Target, a bacterial DUF3800 domain-containing protein: MGRLYLFADEAGDFAFTRGDNVPRYFILGTVVLESCDIGTELLALRRDMAWRKMPLGDYFHASTDKQSVRNEVFELLKSAKFQIHATIMEKSKAQPQVRESRERFYKYGWLYHFRHSQKHYLTAGEELHITAASVGTKKGQGAFTDAVNDVVQQTIGRRQWATSFWPSASDPCLQVADYCIWAIQRKWEREDARSYALIRDKVVHEYDMWAHGGKHYY

Starting design, an 87-residue minibinder: NGLKYELLSVTVKSKSDKKDPKTRVVTADADFVATDKDGFENPYFVKIKVTGDKVEVTKASLPDVVKLEDALAQVEKNKDEIVALVN

The predicted pose of the binder on its target:
């Protein structure tokens, strides 16, 4: 019996409208690690990239990193062993009560994510440490963290668990999640599966939450 | 109507300052899912007020397929679990 480390990130937004710059999907994703060694390896890669004078940003962030940087990060991820789980929420299919607030929409994402993903990694009495990237403004973050804690309390059962919430810049394992979820988002939003293909073998759960529903509310 | 109901989560929103559990008032959201025969999941929630072991629904935000009387019945069916979750 050991401890699992989950690192969560999101892609998309809480805009419930159509528009050229409005993502169609909200995607909640977790990477499941038996150890955080991949984060140490990512930091070592970053130091090597700096020595080679590669065009680094302030931290690894898939959407803003140069392609040459992304290529090397994905090669590291490709060689590693971990699970990726994603819940895809097509925003226009969200029933009104689901999108009554950003916080409720986010909470439903986590409820369904754990409801359908946990069987793939919680098979014994494992302890669970969940680290999520910060979401929203400082004023709104309490409601998001409360929602996550409540979901975990009520879906993980009697396991020992803890949650942490900090920026992706603070944690290389959150940057792993960022890259993985970005690749999934590119597939769903842009039909561009090139980066997804590099991590596909690690994607254990990829759930289109409302695939069976046909109604769009906008 | 063929829906399968399940309590997913209870989120405490407030607790009164009263020390006596029988008079302490807790407000919370109770999140449910109603799943139809085709497996389509309809999440919804109710706002509740818990006083001791009594649970009162103060608001329901329901999909069209969930009747209010059925949502109220689900709160009553899950009363003991709800009370336990809000402590």
């Amino acid at each position: 019996m050991g401890r699992l480390y989950l690192f969560a990130d999101e892609a998309g937004d809480f805009a419930f409208t159509r528009g050229d710059n409005v993502p169609r999907y909200f995607i909640l994703g977790t990477v499941v690690l038996e150890s955080c060694d991949i984060g140490t390896e990512l930091l070592a890669l970053r130091r090597d990239m700096a020595w080679r004078k590669m065009p680094l940003g302030d931290y690894f962030h898939a959407s803003t990193d140069k392609q040459s940087v992304r290529n090397e990060v994905f090669e590291l991820l490709k060689s590693a062993k971990f699970q990726i789980h994603a819940t895809i929420m097509e925003k226009s299919k969200a029933q009104p009560q689901v999108r009554e607030s950003r916080e409720r929409f986010y909470k439903y994402g986590w409820l369904y994510h754990f409801r359908h993903s946990q069987k793939h990694y919680l098979t014994a009495g494992e302890e669970l440490h969940i680290t999520a990237a910060s979401v929203g403004t400082k004023k709104g973050q309490g409601a998001f963290t409360d929602a996550v804690n409540d979901v975990v309390q009520q879906t993980i059962g009697r396991r020992q668990w803890a949650t942490s919430f900090w920026p992706s810049a603070s944690d290389p394992c959150l940057q792993v999640a960022d890259y993985c979820i970005w690749a999934i988002q590119r597939k769903w939003e842009r039909e561009d599966a090139r980066s997804y293909a590099l991590i596909r073998d690690k994607v254990v759960h990829e759930y289109d939450m409302w695939a069976h529903g046909g109604k769009h509310y906008y | 109507n063929g829906l399968k109901y399940e309590l997913l989560s209870v989120t405490v929103k407030s607790k009164s300052d009263k020390k006596d559990p029988k008079t302490r008032v807790v407000t919370a959201d109770a999140d449910f899912v109603a799943t139809d025969k085709d497996g389509f999941e309809n999440p919804y929630f109710v706002k509740i007020k818990v006083t001791g072991d009594k649970v009162e629904v103060t608001k329901a935000s329901l999909p069209d397929v969930v009747k209010l009387e059925d949502a109220l019945a689900q709160v009553e069916k899950n009363k003991d679990e709800i009370v336990a979750l809000v402590n």

The site was largely helical. Positively charged Arg104, Lys107 and Arg115 sat alongside the less polar Tyr108, Leu111 and Tyr112, with Gln97, Glu100, Asp150 and Gln154 nearby and a loop contributing Trp210, His212 and Gly213. The binder met this surface mainly through its first three strands. All structures and binding effects here were computed, and only experiments could confirm them.

## Variant 1: p.Phe45Lys

Phe45, on the binder's third strand, rested against the target's Glu100 and Arg104. Replacing it with lysine made predicted affinity much lower, and no reliable bound arrangement emerged. Lysine might seem a good partner for Glu100, but it probably cost a useful flat surface and brought positive charge close to Arg104.

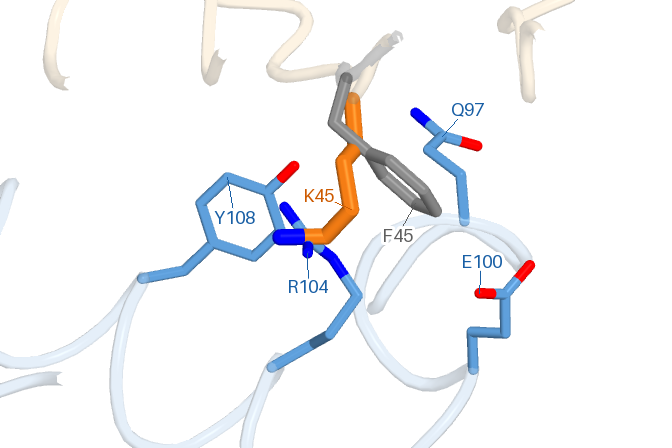
The p.Phe45Lys replacement laid onto the earlier pose near target Glu100 and Arg104, with the old side chain gray, the new one orange and target residues blue. In every panel, a dashed line is a polar contact in that particular model; the text counts only contacts that most of the models share.

## Variant 2: p.Asp29Glu and p.Phe45Asn

Asp29, on the binder's second strand, formed a salt bridge with target Arg104. It was lengthened to glutamate, while the ring of Phe45 gave way to a small amide. The pair was expected to reduce affinity, and the binder's placement became uncertain. Both replacements altered partners of Arg104, so either could have been responsible.

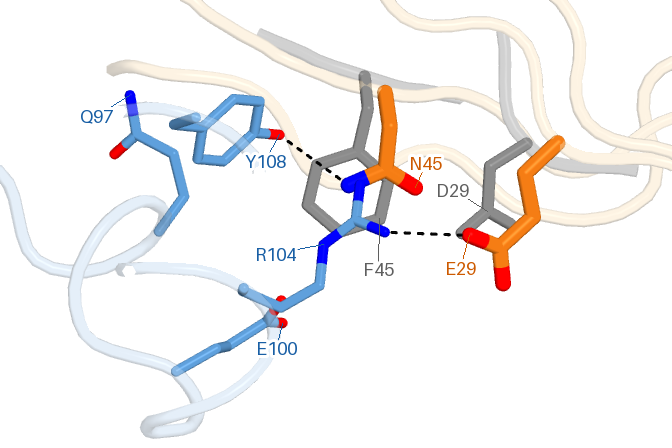
The p.Phe45Asn and p.Asp29Glu replacements, with target Gln97, Glu100, Arg104 and Tyr108.

## Variant 3: p.Asn42Leu and p.Phe45Arg

This variant changed two third-strand residues: Asn42, hydrogen-bonded to target Gln95, and Phe45, beside Glu100 and Arg104. Predicted affinity was lower, with no dependable model of the complex. Leucine's side chain cannot hydrogen-bond, and the new arginine may have repelled Arg104, but the two effects could not be separated.

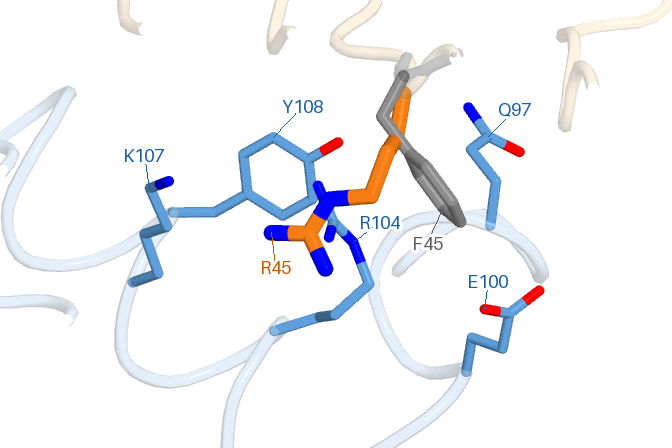
The p.Phe45Arg replacement laid onto the earlier pose, near target Glu100, Arg104 and Lys107.

## Variant 4: p.Ser9Ala and p.Glu41Gly

On the binder's first strand, Ser9 hydrogen-bonded to target Lys107. On the third, Glu41 lay against Tyr112, formed a salt bridge with Arg115 and hydrogen-bonded to His116 and Tyr207. Trimming both lowered predicted affinity and left the binding mode unresolved. Glu41 had more to lose, though that alone did not establish it as the cause.

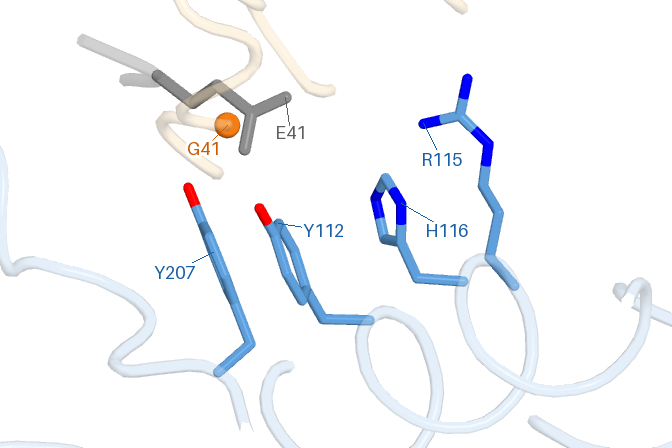
The p.Glu41Gly replacement, with target Tyr112, Arg115, His116 and Tyr207.

## Variant 5: p.Phe45Tyr

Here a hydroxyl was added to the binder ring that lay on Glu100 and Arg104. Predicted affinity was essentially unchanged. Tyr45 kept both contacts and hydrogen-bonded to Glu100, a bond that may only have repaid the cost of taking these polar groups out of water. The starting design remained the best design so far.

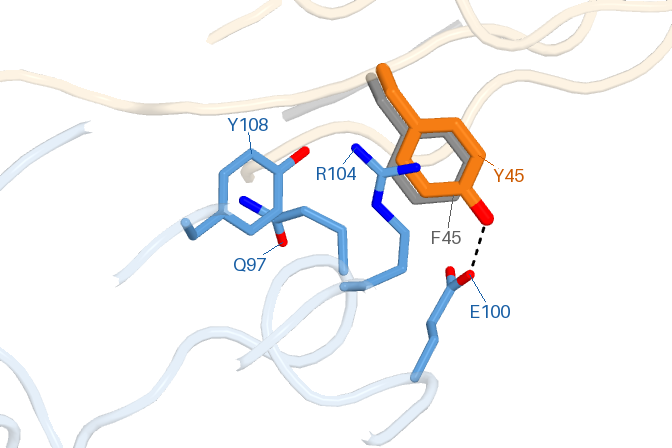
The p.Phe45Tyr replacement, with target Gln97, Glu100, Arg104 and Tyr108.

## Variant 6: p.Phe40Leu and p.Phe45Met

Binder Phe40 nestled against the target loop at Trp210, His212 and Gly213, while Phe45 covered Glu100 and Arg104. Exchanging both rings for nonaromatic hydrophobic side chains was expected to reduce affinity. The complex could not be modelled with confidence, hinting that at least one position needed a ring's shape as well as its hydrophobicity.

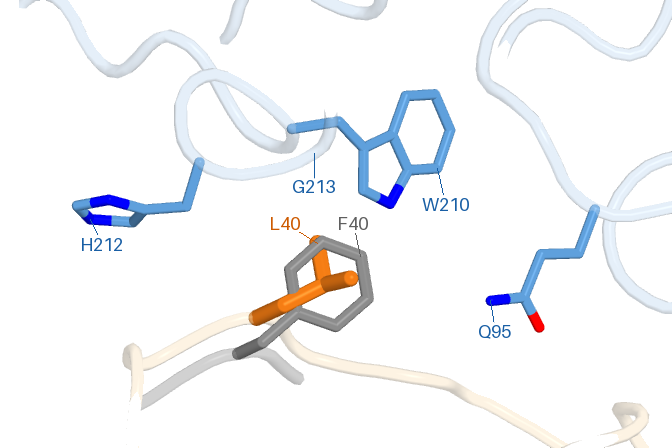
The p.Phe40Leu replacement, with target Gln95, Trp210, His212 and Gly213.

## Variant 7: p.Thr11Ser

Thr11, on the binder's first strand, hydrogen-bonded to target Lys107 and Asp150. Removing its methyl group left predicted affinity about the same. Ser11 kept the bond to Lys107 but not the one to Asp150, which apparently mattered little. The starting design stayed in place.

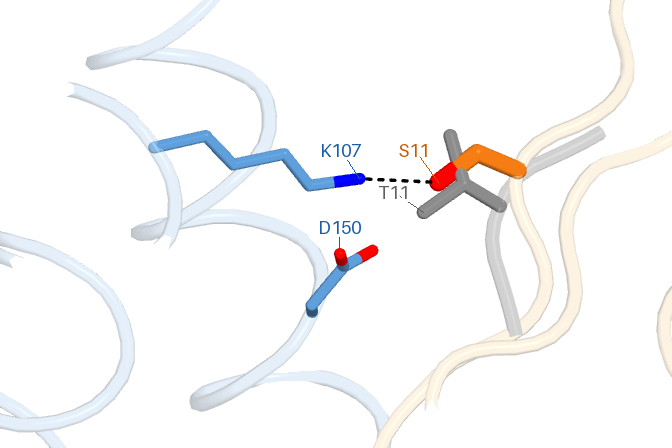
The p.Thr11Ser replacement, with target Lys107 and Asp150.

## Variant 8: p.Asp31Ser and p.Glu41Lys

Binder Asp31, on the second strand, made salt bridges with Arg104 and Lys107 and lay hydrogen-bonded against Tyr108. It was neutralized, and Glu41, the partner of target Arg115, had its charge reversed. Predicted affinity fell sharply, and no trustworthy pose was found. Together, the replacements probably spoiled the electrostatic match with this positive surface.

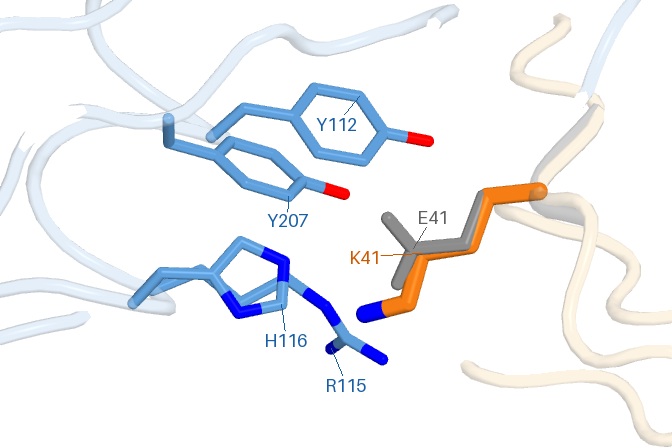
The p.Glu41Lys replacement laid onto the earlier pose, with target Tyr112, Arg115, His116 and Tyr207.

## Variant 9: p.Thr11Ser and p.Phe45Tyr

Two earlier replacements were now combined, at the binder threonine facing Lys107 and Asp150 and the ring facing Glu100 and Arg104. Predicted affinity was higher, and this became the best design so far.

Tyr45 again added a hydrogen bond to Glu100. Ser11 only grazed target Lys107, Asp146 and Asp150, and binder Asp31 lost its hydrogen bond to Tyr108. These contacts did not explain why two individually neutral replacements helped together.

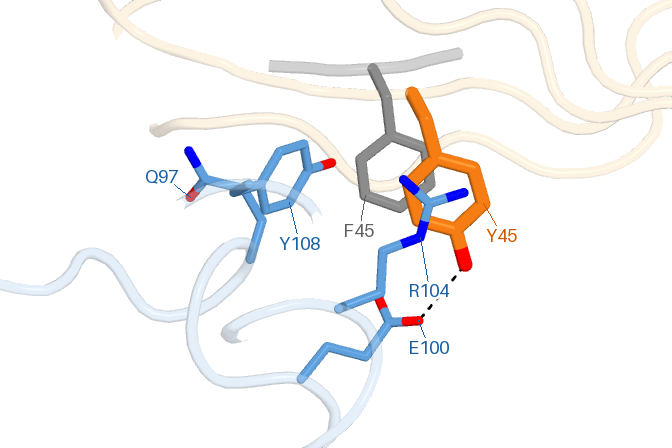
The p.Phe45Tyr replacement, with target Gln97, Glu100, Arg104 and Tyr108.

## Variant 10: p.Glu41Arg

In the updated binder, Glu41 still touched Tyr112, paired with Arg115 and hydrogen-bonded to His116. Arginine here was expected to reduce affinity greatly, and the binder had no well-defined position on the target. This replacement stood alone, making it cleaner evidence than p.Glu41Lys that a long, positive side chain was unwelcome, probably because of Arg115.

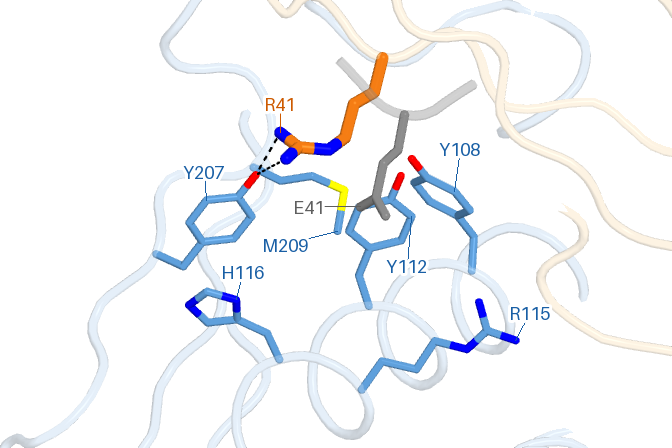
The p.Glu41Arg replacement, near target Tyr112, Arg115, His116 and Tyr207.

## Variant 11: p.Leu62Phe

Leu62 sat in a binder loop and just brushed target Gln97. With phenylalanine there, predicted affinity was lower. The larger ring made no more contact, while binder Ser9, which by now leaned on and hydrogen-bonded to Asp150, lost those interactions. The extra bulk may have shifted the binder subtly.

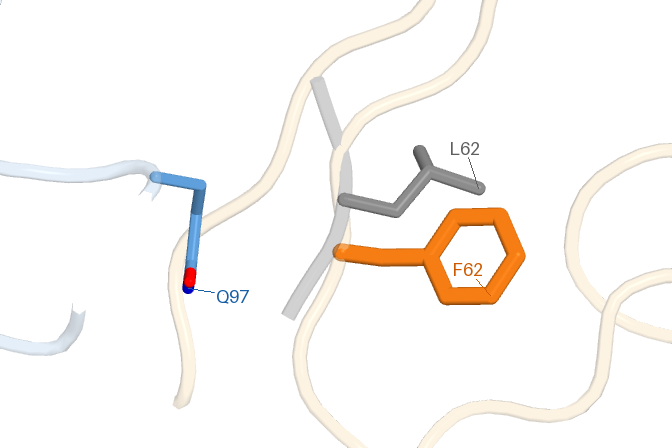
The p.Leu62Phe replacement, with target Gln97.

## Variant 12: p.Ser9Leu and p.Tyr45His

Binder Ser9, the partner of Asp150, became hydrophobic, and Tyr45, against Glu100 and Arg104, became a smaller polar ring. The combination was expected to enhance affinity, and both replacements were carried forward.

Leu9 settled among target Lys107, Asp150, Val151 and Gln154. His45 stayed against Arg104 and hydrogen-bonded to it, Glu100 and Tyr108. Binder Val10 and Leu85 regained contact with Gln154, and Asp31 its bond to Tyr108. However, Val33 left Tyr112, Phe40 left Trp210, and Glu41 lost its salt bridge. Fuller packing around Leu9 was a plausible benefit, but neither replacement was tested alone.

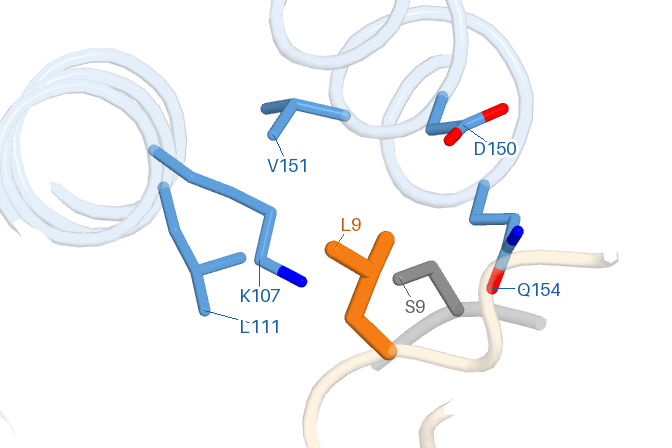
The p.Ser9Leu replacement, with target Lys107, Leu111, Asp150, Val151 and Gln154.

## Variant 13: p.Asp29Glu and p.Tyr44Arg

Binder Asp29 paired with Arg104, and Tyr44, on the third strand, hydrogen-bonded to target Tyr108 through its backbone. Replacing both made predicted affinity far lower, without a convincing bound structure. Arginine could in principle have kept a backbone bond, so its charge, the lost ring or the longer acid at position 29 may have been at fault.

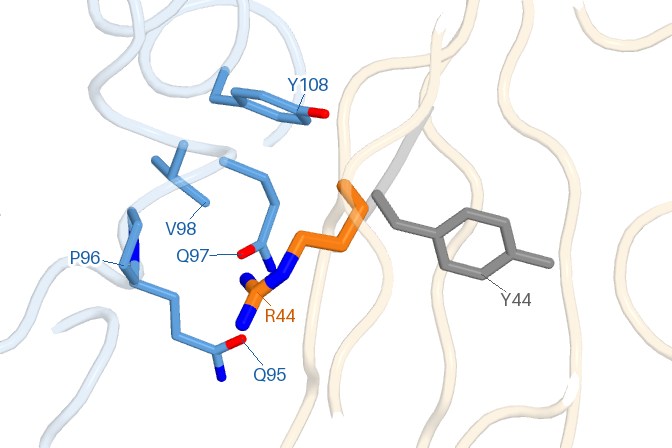
The p.Tyr44Arg replacement laid onto the earlier pose, near target Gln97, Val98 and Tyr108.

## Variant 14: p.Pro43Ile

Pro43, on the binder's third strand, touched Val98 and Tyr108 and made a backbone hydrogen bond to Gln97. Isoleucine raised predicted affinity, giving a new best design so far.

Ile43 kept the backbone bond and lay against Tyr108 and Tyr112, giving up Val98. Elsewhere, binder Asp31 settled onto Tyr108 and Phe40 returned to Trp210. Binder Lys13 moved away from the like-charged Lys107, although binder Lys47 approached Arg104. Isoleucine probably fitted the tyrosines better, and its branched side chain generally suits a strand more than proline does.

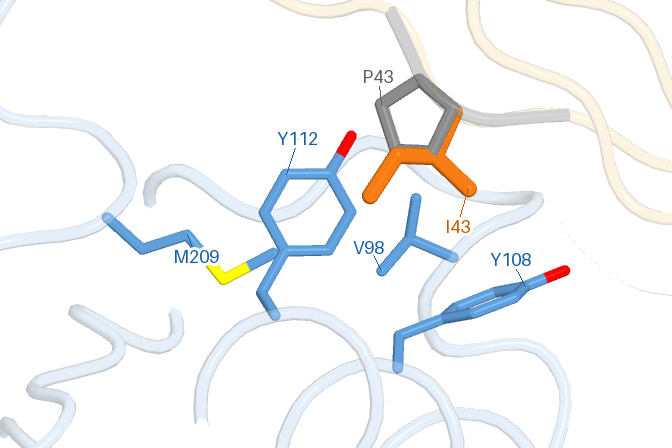
The p.Pro43Ile replacement, with target Val98, Tyr108, Tyr112 and Met209.

## Variant 15: p.Lys47Ser

Lys47, on the binder's third strand, now held its positive charge near target Arg104. Changing it to serine made no appreciable difference to predicted affinity. Ser47 formed no lasting contact with the target, and any repulsion it relieved was presumably weak, as can happen with a flexible lysine in water. Lys47 was retained.

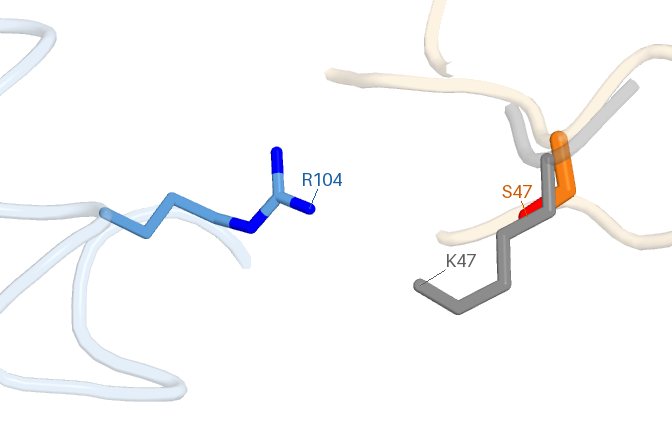
The p.Lys47Ser replacement, with target Arg104.

## Variant 16: p.Leu9Asn and p.His45Gly

Binder Leu9, lodged among Lys107, Asp150, Val151 and Gln154, became polar, while His45, hydrogen-bonded to Glu100 and Arg104, lost its side chain. A large reduction in affinity was expected.

Asn9 touched Leu111 and hydrogen-bonded to Asp150, but Gly45 hardly reached Arg104 or Tyr108. Binder Asp29 lost its salt bridge, and Leu85 left Gln154. New contacts from binder Leu8, Ser11 and Phe40 evidently did not compensate. Reduced packing at either replaced position could have contributed.

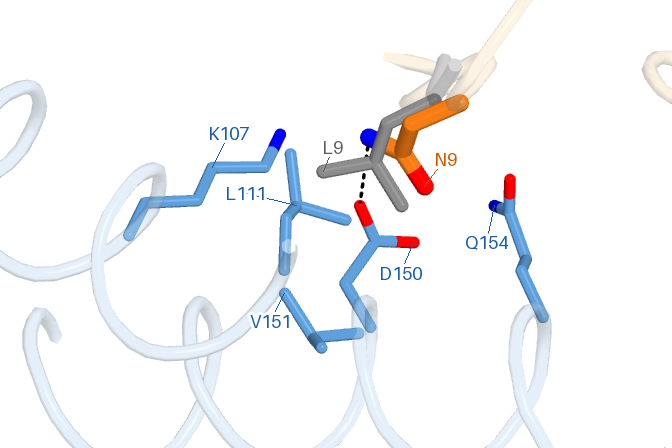
The p.Leu9Asn replacement, with target Lys107, Leu111, Asp150, Val151 and Gln154.

## Variant 17: p.Asn42His

Binder Asn42, hydrogen-bonded to target Gln95, was exchanged for another polar residue. Predicted affinity held steady. His42 made the equivalent bond, suggesting that either side chain could do the job, and asparagine was kept.

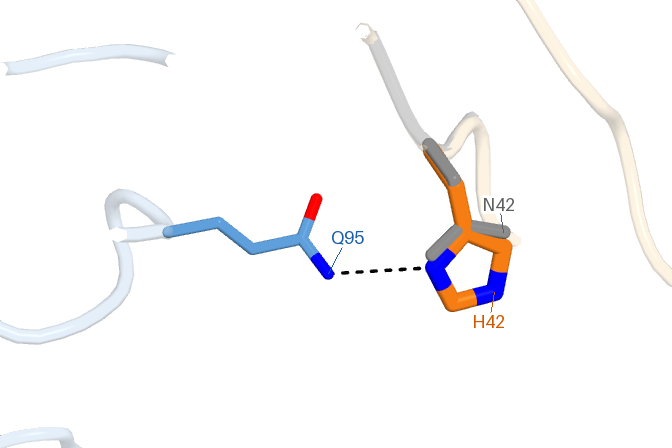
The p.Asn42His replacement, with target Gln95.

## Variant 18: p.His45Phe

Binder His45 lay against Arg104 and hydrogen-bonded to it and Glu100. With the original phenylalanine restored, predicted affinity was higher, and the replacement was kept. Phe45 spread across Gln97, Glu100 and Arg104, while binder Ser61 lost its hydrogen bond to Glu100. A broader ring over these long side chains was apparently worth more than histidine's hydrogen bonds.

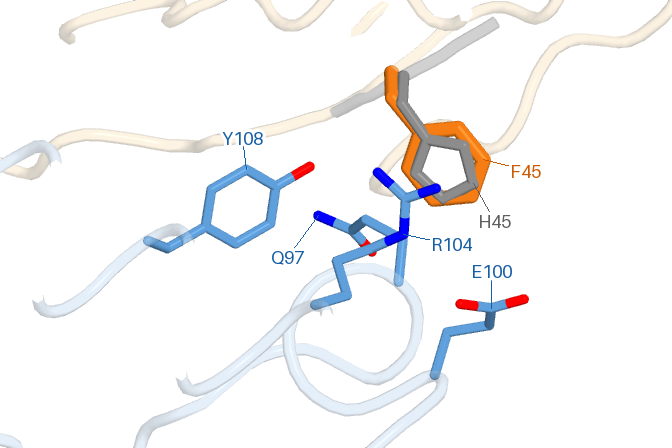
The p.His45Phe replacement, with target Gln97, Glu100, Arg104 and Tyr108.

## The resulting design

Variant 18 was the best overall: NGLKYELLLVSVKSKSDKKDPKTRVVTADADFVATDKDGFENIYFVKIKVTGDKVEVTKASLPDVVKLEDALAQVEKNKDEIVALVN

It differed from the start by p.Ser9Leu, p.Thr11Ser and p.Pro43Ile. Its predicted affinity was much higher, and its interface was modelled with confidence.

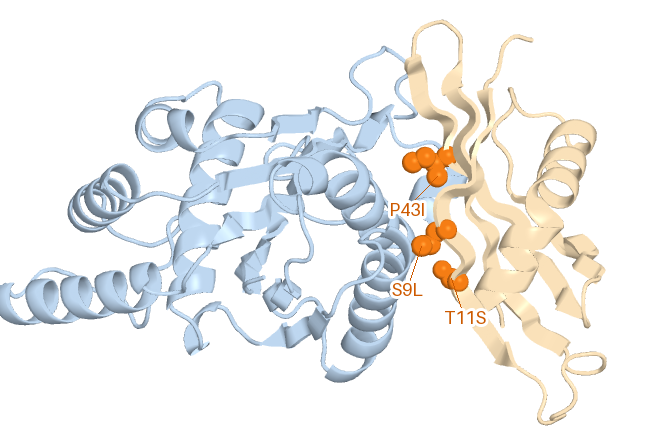
The final complex, with the target pale blue, the binder pale orange and side chains that differ from the start as orange spheres.

## What this target wants

The predictions favored a six-membered aromatic ring at binder position 45, over target Glu100 and Arg104, and isoleucine at 43, against Tyr108 and Tyr112. The best design also placed Leu9 against Lys107, Val151 and Gln154, Leu8 against Leu111 and Tyr112, and Phe40 against the Trp210 loop, though their individual contributions were not isolated.

Acidic binder residues accompanied this packing: Glu6 paired with Arg115, Asp29 with Arg104, and Asp31 with Arg104 and Lys107. Glu41 ended up hydrogen-bonded to Tyr112 and Tyr207, and no variant that replaced it fared well. Binder positions 11 and 42 accepted similar polar residues, and 47 tolerated serine.

The predictions argued against positive charge at binder positions 41 and 45 and against phenylalanine at 62. Overall, they favored close hydrophobic packing supported by acidic side chains, while extra hydrogen bonds alone gave no dependable gain.